Target, dual specificity protein phosphatase 22-B: MGNGINKVLPDLYLGNFKDARDREQLARNNITHILSIHDTAAPILQEMTYLCIAAADSPTQNLIQHFRQSIAFIHQSRLKGEGCLVHCLAGVSRSVTLVVAYIMTVTTLGWQEALAAVKIARPCASPNTGFQNQLQEFQTGELQQFREWLKEEYKENPFNDEEDIRNLLTKASTEEDAELQNN

Starting binder, a 67-residue minibinder: MELSDAEKMEKFQELAEQGKKEEAKKILKEIKKLPPKFEENAIRYLEEGSPEALDIIFQVMFEEYNQ

In silico complex, binder last:
Amino acid sequence: MGNGINKVLPDLYLGNFKDARDREQLARNNITHILSIHDTAAPILQEMTYLCIAAADSPTQNLIQHFRQSIAFIHQSRLKGEGCLVHCLAGVSRSVTLVVAYIMTVTTLGWQEALAAVKIARPCASPNTGFQNQLQEFQTGELQQFREWLKEEYKENPFNDEEDIRNLLTKASTEEDAELQNN
Amino acid sequence: MELSDAEKMEKFQELAEQGKKEEAKKILKEIKKLPPKFEENAIRYLEEGSPEALDIIFQVMFEEYNQ
Repeated sequence: MGNGINKVLPDLYLGNFKDARDREQLARNNITHILSIHDTAAPILQEMTYLCIAAADSPTQNLIQHFRQSIAFIHQSRLKGEGCLVHCLAGVSRSVTLVVAYIMTVTTLGWQEALAAVKIARPCASPNTGFQNQLQEFQTGELQQFREWLKEEYKENPFNDEEDIRNLLTKASTEEDAELQNN
Repeated sequence: MELSDAEKMEKFQELAEQGKKEEAKKILKEIKKLPPKFEENAIRYLEEGSPEALDIIFQVMFEEYNQ
């Protein structure tokens, strides 16, 4: 809440525009890569490696066209053992959509489970309806090709992302059961 | 030490996320130069929890930060 950065996977973070300028928080999380997606996205901090995507939080904004570049950027940072922050203005829709697409690509999950996991890490996550439709189109269209592409392009995958995401989903369910028992 | 209008907008957002509606309304009233777009969407966010309203609130804060 205070700093606003939430960890989704090892070396993968979501946040708002102020998090992207908070050098102390960025350093604490070893963040060296910033994916900025909003209408006027531009590099801000000289020491960071940027991918900047100009995009509106609008149902008609095509985000699928940016998925390949975004996923590669995130994956490359994580393979270096360096943190990647993916942010928009509020960190609720545009950036969340890109991270959900990334999770779908590195796991066997569909978009709804991937989004559920993101919401556990960042409760305010809420991509607009158009972006949700685009995640569904990605899932039924290009997703399998993206999974094959990522495996072929980078060969090595030292992560346990499927297990990590499923543990997030299971932990939330266990907390719900505990609350019901205590009521 | 008194918070700036920009800091009060941030405090509003923090309080609203914590479900502290009355405290959020109080801080909103303390903002001296309250942008109408922020005020309208702050009220929507408190009443509806609209992610769209939250995004607009952050857009206004972003514009103030870059001045």

The site centered on the target's phosphate-binding loop, from the catalytic Cys88 to Arg94, and nearby Asp57. Around it lay the N-terminus, the stretch from Asn16 to Arg21, His38, and a loop running from Arg122 to Ser126. The binder faced this surface with helices 1 and 4.

All structures and binding effects here were computed rather than measured, and may be mistaken. Each round mutated the best binder so far, called the reference, beginning with the starting design.

## Round 1

The binder received arginine in place of Glu17, isoleucine in place of Asp55, aspartate in place of Phe62 and arginine in place of Asn66. On the target, Glu17 had touched Met1, Asp55 had lain against Asp57 and paired with Arg94, Phe62 had contacted Phe17, His38 and Leu89, and Asn66 had hydrogen-bonded to Arg21.

The set was computed to be strongly unfavorable and was discarded. No reliable binding mode emerged. Losing a salt bridge and putting a charge on a hydrophobic patch were plausible causes, though neither was isolated.

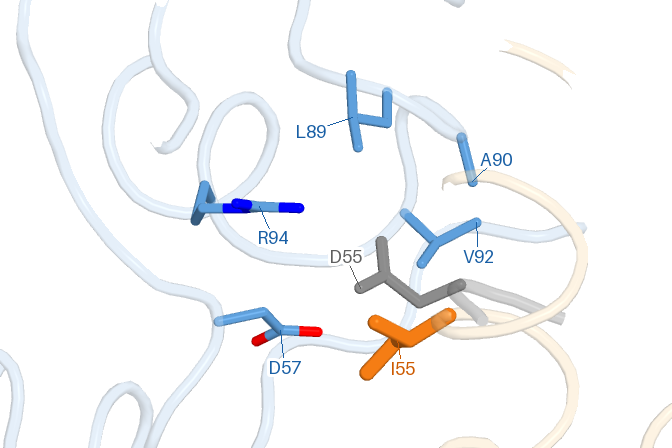
Isoleucine in place of Asp55, overlaid on the reference pose near target Asp57 and Arg94, with the old side chain gray, the new one orange and target residues blue. Throughout, dashed lines are the polar contacts of just the one model drawn; the discussion ignores those that don't recur across predictions.

## Round 2

Glutamate was tried in place of Asp55, the helix 4 residue that formed a salt bridge with target Arg94 while lying near the like-charged Asp57.

This mutation was computed to be favorable and entered the reference. Glu55 kept those contacts, touched target Val92 and hydrogen-bonded to the Ser93 backbone. The extra methylene probably let the carboxylate reach further into a loop suited to anions. The gain came although binder Glu10 lost its salt bridge with target Lys18.

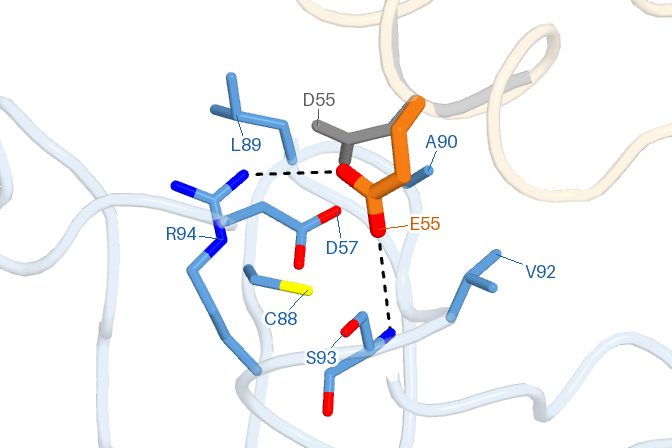
Glutamate in place of Asp55, with target Asp57, Val92, Ser93 and Arg94.

## Round 3

Lysine went in place of Ile43, a helix 3 residue with no stable target contact.

The computed effect was neutral, so the reference stood. Lys43 also stayed clear of the target. Elsewhere, binder Glu10 regained target Lys18, and binder Glu17 hydrogen-bonded to target Asn16 while approaching the like-charged Asp19, without net benefit.

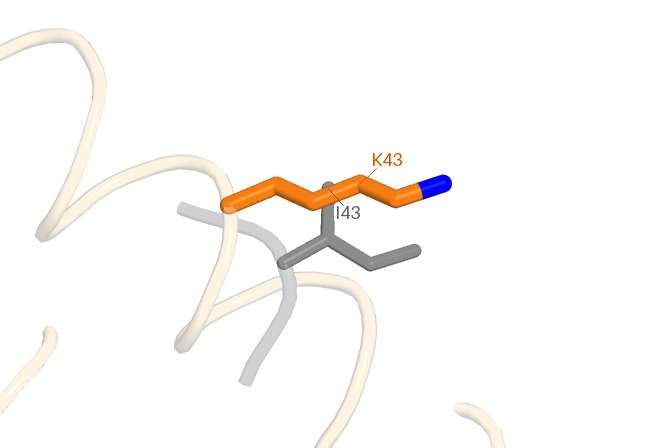
Lysine in place of Ile43, with no target residue near enough to draw.

## Round 4

This round combined leucine in place of Lys8, lysine in place of Met9, lysine in place of Ile43 and glycine in place of Pro51. Only Pro51, on helix 4, had steadily touched the target, at Ser126.

Together they were computed to be favorable, and all four were carried forward. Gly51 only grazed target Val92 and Ser126, and the other three made no lasting contact. Binder Glu10 and Glu17 shifted as in round 3, while binder Met61 and Phe62 lost contact with target Phe17 and His38, respectively. Removing proline may have helped helix 4 settle, but the contacts did not explain the gain, and no single mutation could be credited.

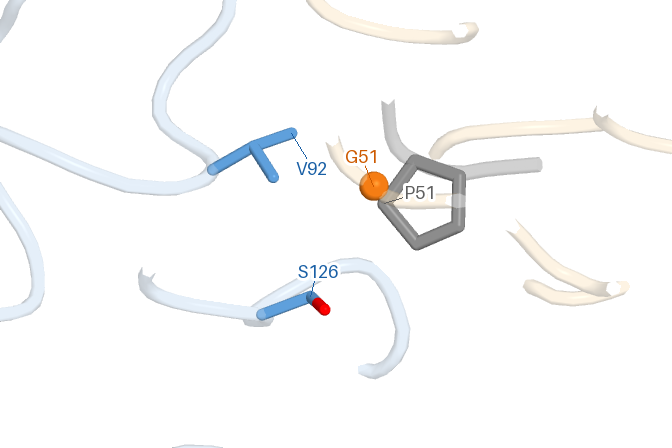
Glycine in place of Pro51, with target Val92 and Ser126.

## Round 5

Histidine was introduced in place of Tyr65, which lay against target Phe17 and Arg21 near the end of helix 4.

The change was computed to be unfavorable and was dropped. His65 kept Phe17 but lost Arg21, which instead hydrogen-bonded to binder Asn66. The smaller, more polar ring probably covered this surface less well.

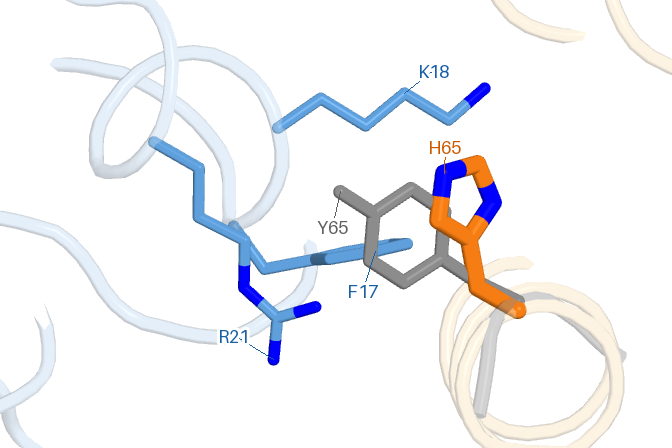
Histidine in place of Tyr65, with target Phe17, Lys18 and Arg21.

## Round 6

On helix 1, glutamate was put in place of Gln18, which only brushed target Pro123.

Predicted binding was essentially unchanged, and Gln18 was retained. Glu18 skimmed target Asn3 and Pro123, apparently too peripheral for its charge to matter.

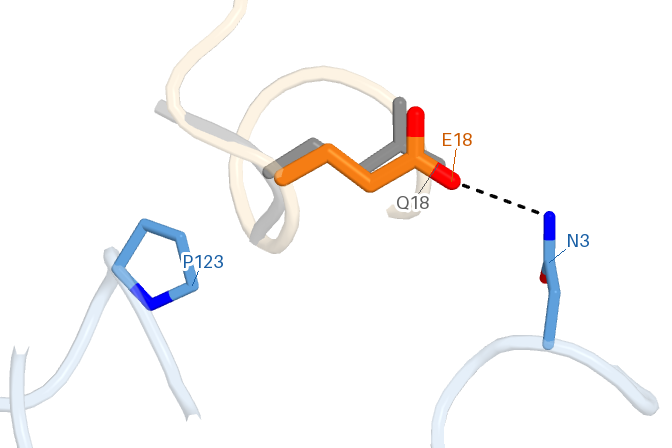
Glutamate in place of Gln18, with target Asn3 and Pro123.

## Round 7

Alanine was tested in place of Glu17. In the reference, this helix 1 glutamate hydrogen-bonded to target Asn16, formed a salt bridge with Arg122 and lay near Asp19. It also rested on Cys124, with a hydrogen bond between their backbones.

The truncation was computed to be highly unfavorable and was rejected. Ala17 made only glancing contact with Arg122 and Cys124, although binder Phe62 recovered target His38. The glutamate's polar network probably anchored helix 1, outweighing any repulsion from Asp19.

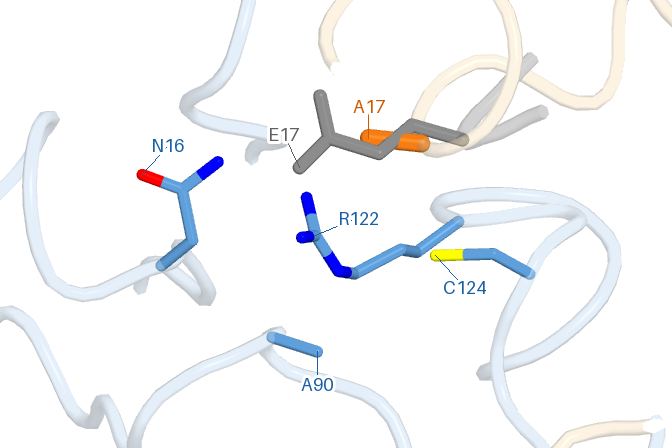
Alanine in place of Glu17, with target Asn16, Arg122 and Cys124.

## Round 8

The variant carried arginine in place of Glu10, tyrosine in place of Gly51, phenylalanine in place of Leu54 and methionine in place of Tyr65. On the target, Glu10 had paired with Lys18, Gly51 had grazed Val92 and Ser126, Leu54 had rested on Val92, and Tyr65 had covered Phe17 and Arg21.

Computed to be strongly unfavorable, the combination was set aside. It could not be placed on the target with confidence. Two new rings may have crowded Val92, though the charge reversal or the loss of Tyr65 could also have contributed.

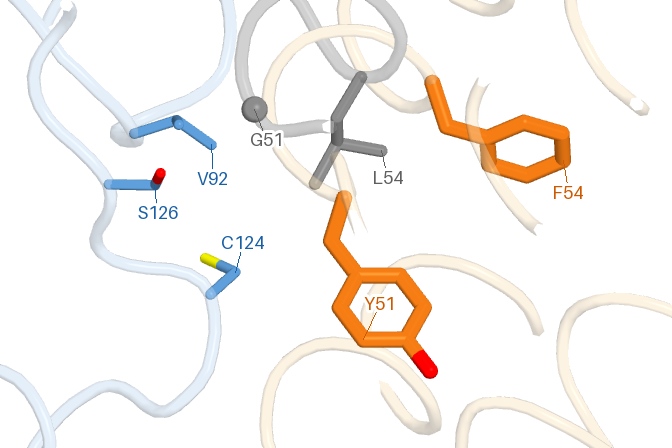
Tyrosine in place of Gly51 and phenylalanine in place of Leu54, overlaid on the reference pose near target Val92, Cys124 and Ser126.

## Round 9

Arginine was placed at position 58, in place of the helix 4 phenylalanine that nestled among target Asn16, Phe17, Leu89 and Ala90.

The effect was computed to be severely unfavorable, and Phe58 stayed. The model gave no dependable complex. A flexible, charged side chain was probably a poor substitute for a ring in this largely nonpolar hollow.

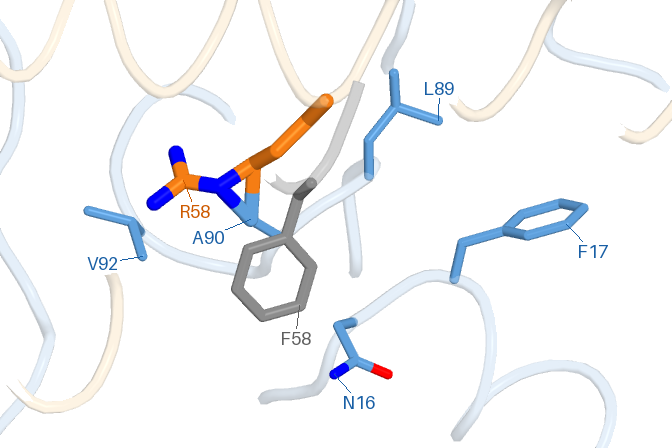
Arginine in place of Phe58, with target Asn16, Phe17, Leu89 and Ala90.

## Round 10

Leucine was tried in place of Gln13, a helix 1 residue in faint contact with target Asn16 and Lys18.

The mutation was computed to be favorable, and this variant became the reference. Leu13 settled against target Met1, while binder Phe62 regained target His38 and binder Tyr65 added target Lys18. Exchanging a little-used amide for hydrophobic contact with methionine likely improved the fit.

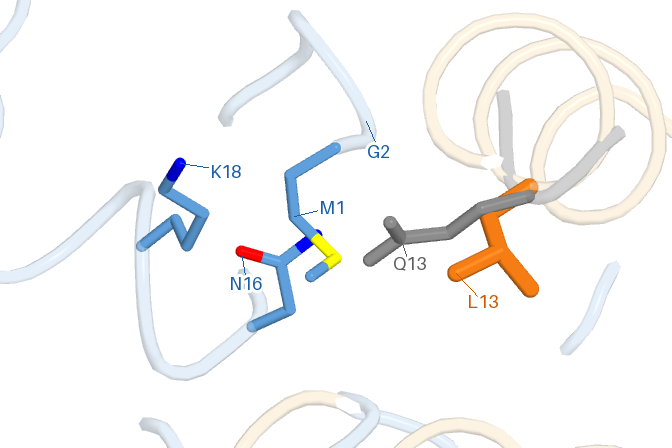
Leucine in place of Gln13, with target Met1, Asn16 and Lys18.

## Round 11

Leucine was next used in place of Phe62, whose ring on helix 4 spanned target Phe17, His38 and Leu89.

This was computed to be strongly unfavorable and was not kept. Leu62 reached only Phe17. Binder Glu55 also gained contact with target Ala90 but lost its hydrogen bond to Ser93. Hydrophobicity alone seemed insufficient without the ring's breadth.

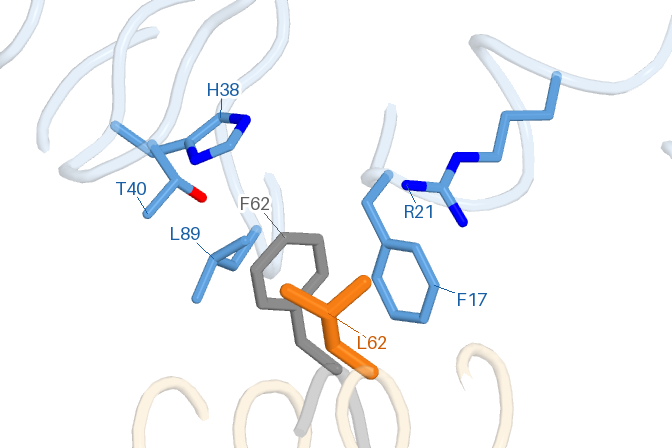
Leucine in place of Phe62, with target Phe17, His38 and Leu89.

## Round 12

The mutations were lysine in place of Glu2, glutamate in place of Gly51, methionine in place of Phe62 and lysine in place of Tyr65. Glu2 had no regular target partner. Gly51 had skirted target Val92 and Ser126, Phe62 had spanned Phe17, His38 and Leu89, and Tyr65 had met Phe17, Lys18 and Arg21.

Their joint effect was computed to be highly unfavorable, leaving the reference intact. The binder's placement became uncertain. Removing two aromatic rings was a plausible cause, consistent with rounds 5 and 11, but individual effects were not separable.

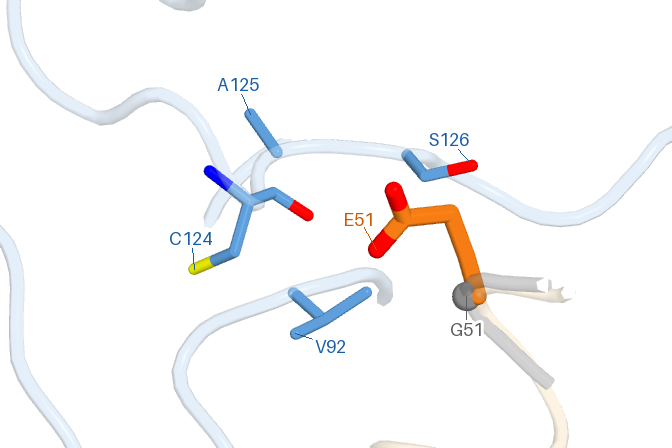
Glutamate in place of Gly51, overlaid on the reference pose near target Val92, Cys124 and Ser126.

## Round 13

Leucine was tested in place of Glu55, which touched target Asp57 and Val92, hydrogen-bonded to the Ser93 backbone and paired with Arg94.

The substitution was computed to be strongly unfavorable and was abandoned. No trustworthy arrangement was found. Leucine removed the like-charge clash with Asp57 but could form neither polar bond, suggesting that the loop needed an anion.

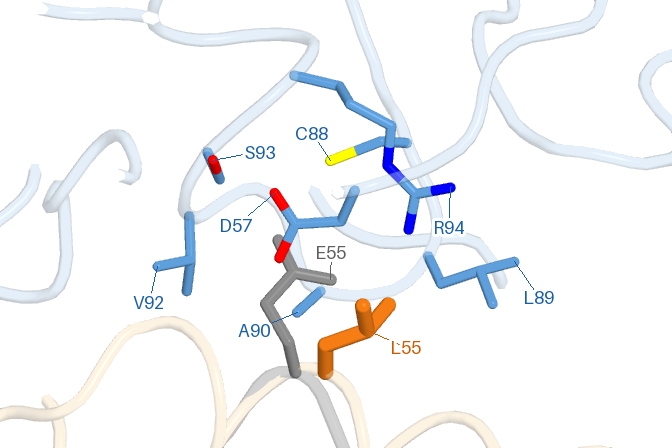
Leucine in place of Glu55, overlaid on the reference pose near target Asp57, Ser93 and Arg94.

## Round 14

The binder received leucine in place of Phe58, which by then contacted target Met1 as well as Asn16, Phe17, Leu89 and Ala90.

A large unfavorable effect was computed, so phenylalanine remained. Leu58 kept only Phe17 and Ala90, and binder Glu17 lost its bonds to target Asn16 and Arg122. Underfilling the hollow seemed to unsettle helix 1 too.

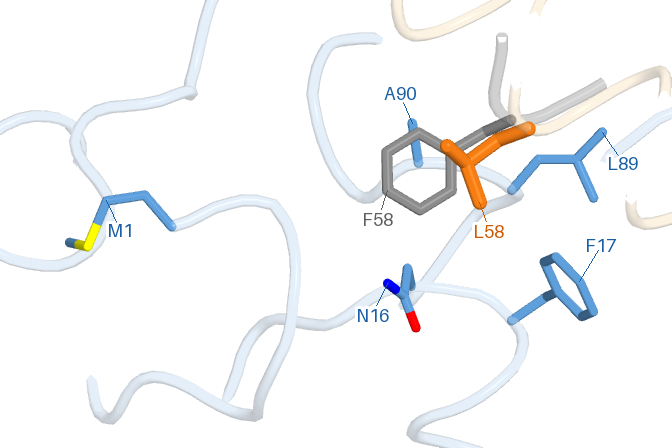
Leucine in place of Phe58, with target Met1, Asn16, Phe17, Leu89 and Ala90.

## Round 15

This variant had lysine in place of Leu13, arginine in place of Glu14, alanine in place of Glu55 and tyrosine in place of Phe58. Leu13 had rested on target Met1, and Glu14 had brushed the target's first three residues. Glu55 had engaged target Ser93 and Arg94, while Phe58 had filled the hollow beside Phe17 and Leu89.

The group was computed to be strongly unfavorable, and none was adopted. No convincing binding mode remained. Given round 13, losing the carboxylate at 55 may have sufficed, so tyrosine at 58 could not be judged separately.

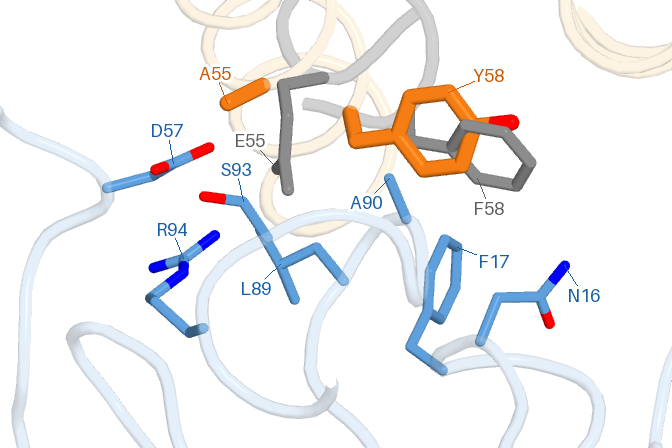
Tyrosine in place of Phe58 and alanine in place of Glu55, with target Phe17, Leu89, Ser93 and Arg94.

## Round 16

Proline went in place of Glu10, which touched target Met1 and formed a salt bridge with Lys18 from helix 1.

The computation showed little difference, and Glu10 was kept. Pro10 had no persistent target contact, while binder Glu55 added target Ala90. As round 2 had suggested, the Lys18 salt bridge appeared dispensable.

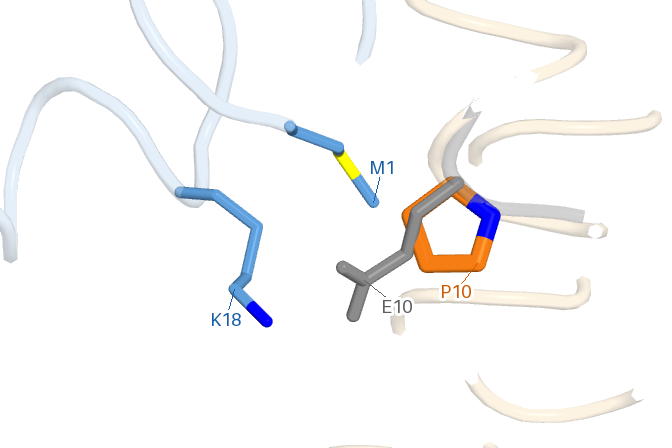
Proline in place of Glu10, with target Met1 and Lys18.

## Round 17

Phenylalanine was tried in place of Tyr65, which contacted target Phe17, Lys18 and Arg21.

The mutation was computed to be neutral, and the reference was unchanged. Phe65 preserved all three contacts, although binder Gln59 lost target Leu89. The six-membered ring evidently mattered more than its hydroxyl.

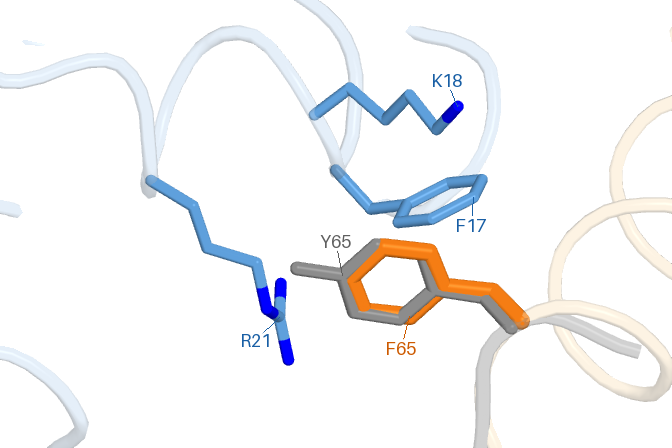
Phenylalanine in place of Tyr65, with target Phe17, Lys18 and Arg21.

## Final design and preferences of the site

The best design was the variant from round 10: MELSDAELKEKFLELAEQGKKEEAKKILKEIKKLPPKFEENAKRYLEEGSGEALEIIFQVMFEEYNQ

It carried Leu8, Lys9, Leu13, Lys43, Gly51 and Glu55, and was computed to be far more favorable than the start, with a confidently modelled interface.

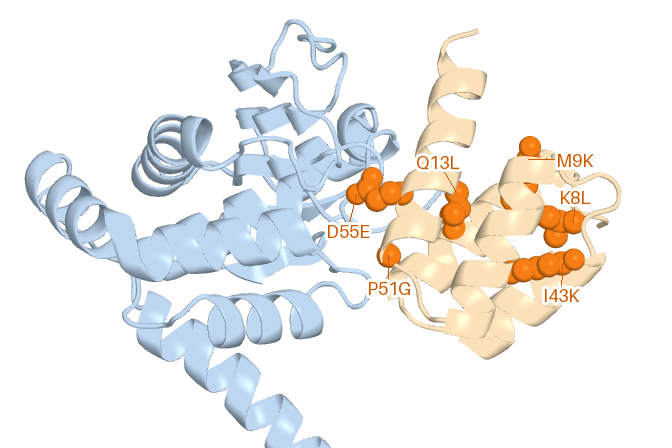
The final complex, with the target pale blue, the binder pale orange and side chains that differ from the start as orange spheres.

The predictions favored two acidic anchors on the binder. Glutamate at 55 reached target Ser93 and Arg94 and outperformed aspartate, while Glu17 linked target Asn16, Arg122 and Cys124. They also favored a row of rings along helix 4 around target Phe17: phenylalanine at 58 and 62, both reaching Leu89, and tyrosine or phenylalanine at 65, against Arg21. Leucine at 13 added useful contact with target Met1. Binder positions 10, 18 and 43 tolerated the single mutations tried.

The predictions argued against removing either acidic anchor, even with a target aspartate nearby, and against leucine at 58 or 62, arginine at 58 and histidine at 65. Larger side chains at 51 and 54 appeared only in unfavorable combinations, so the case against them remained tentative.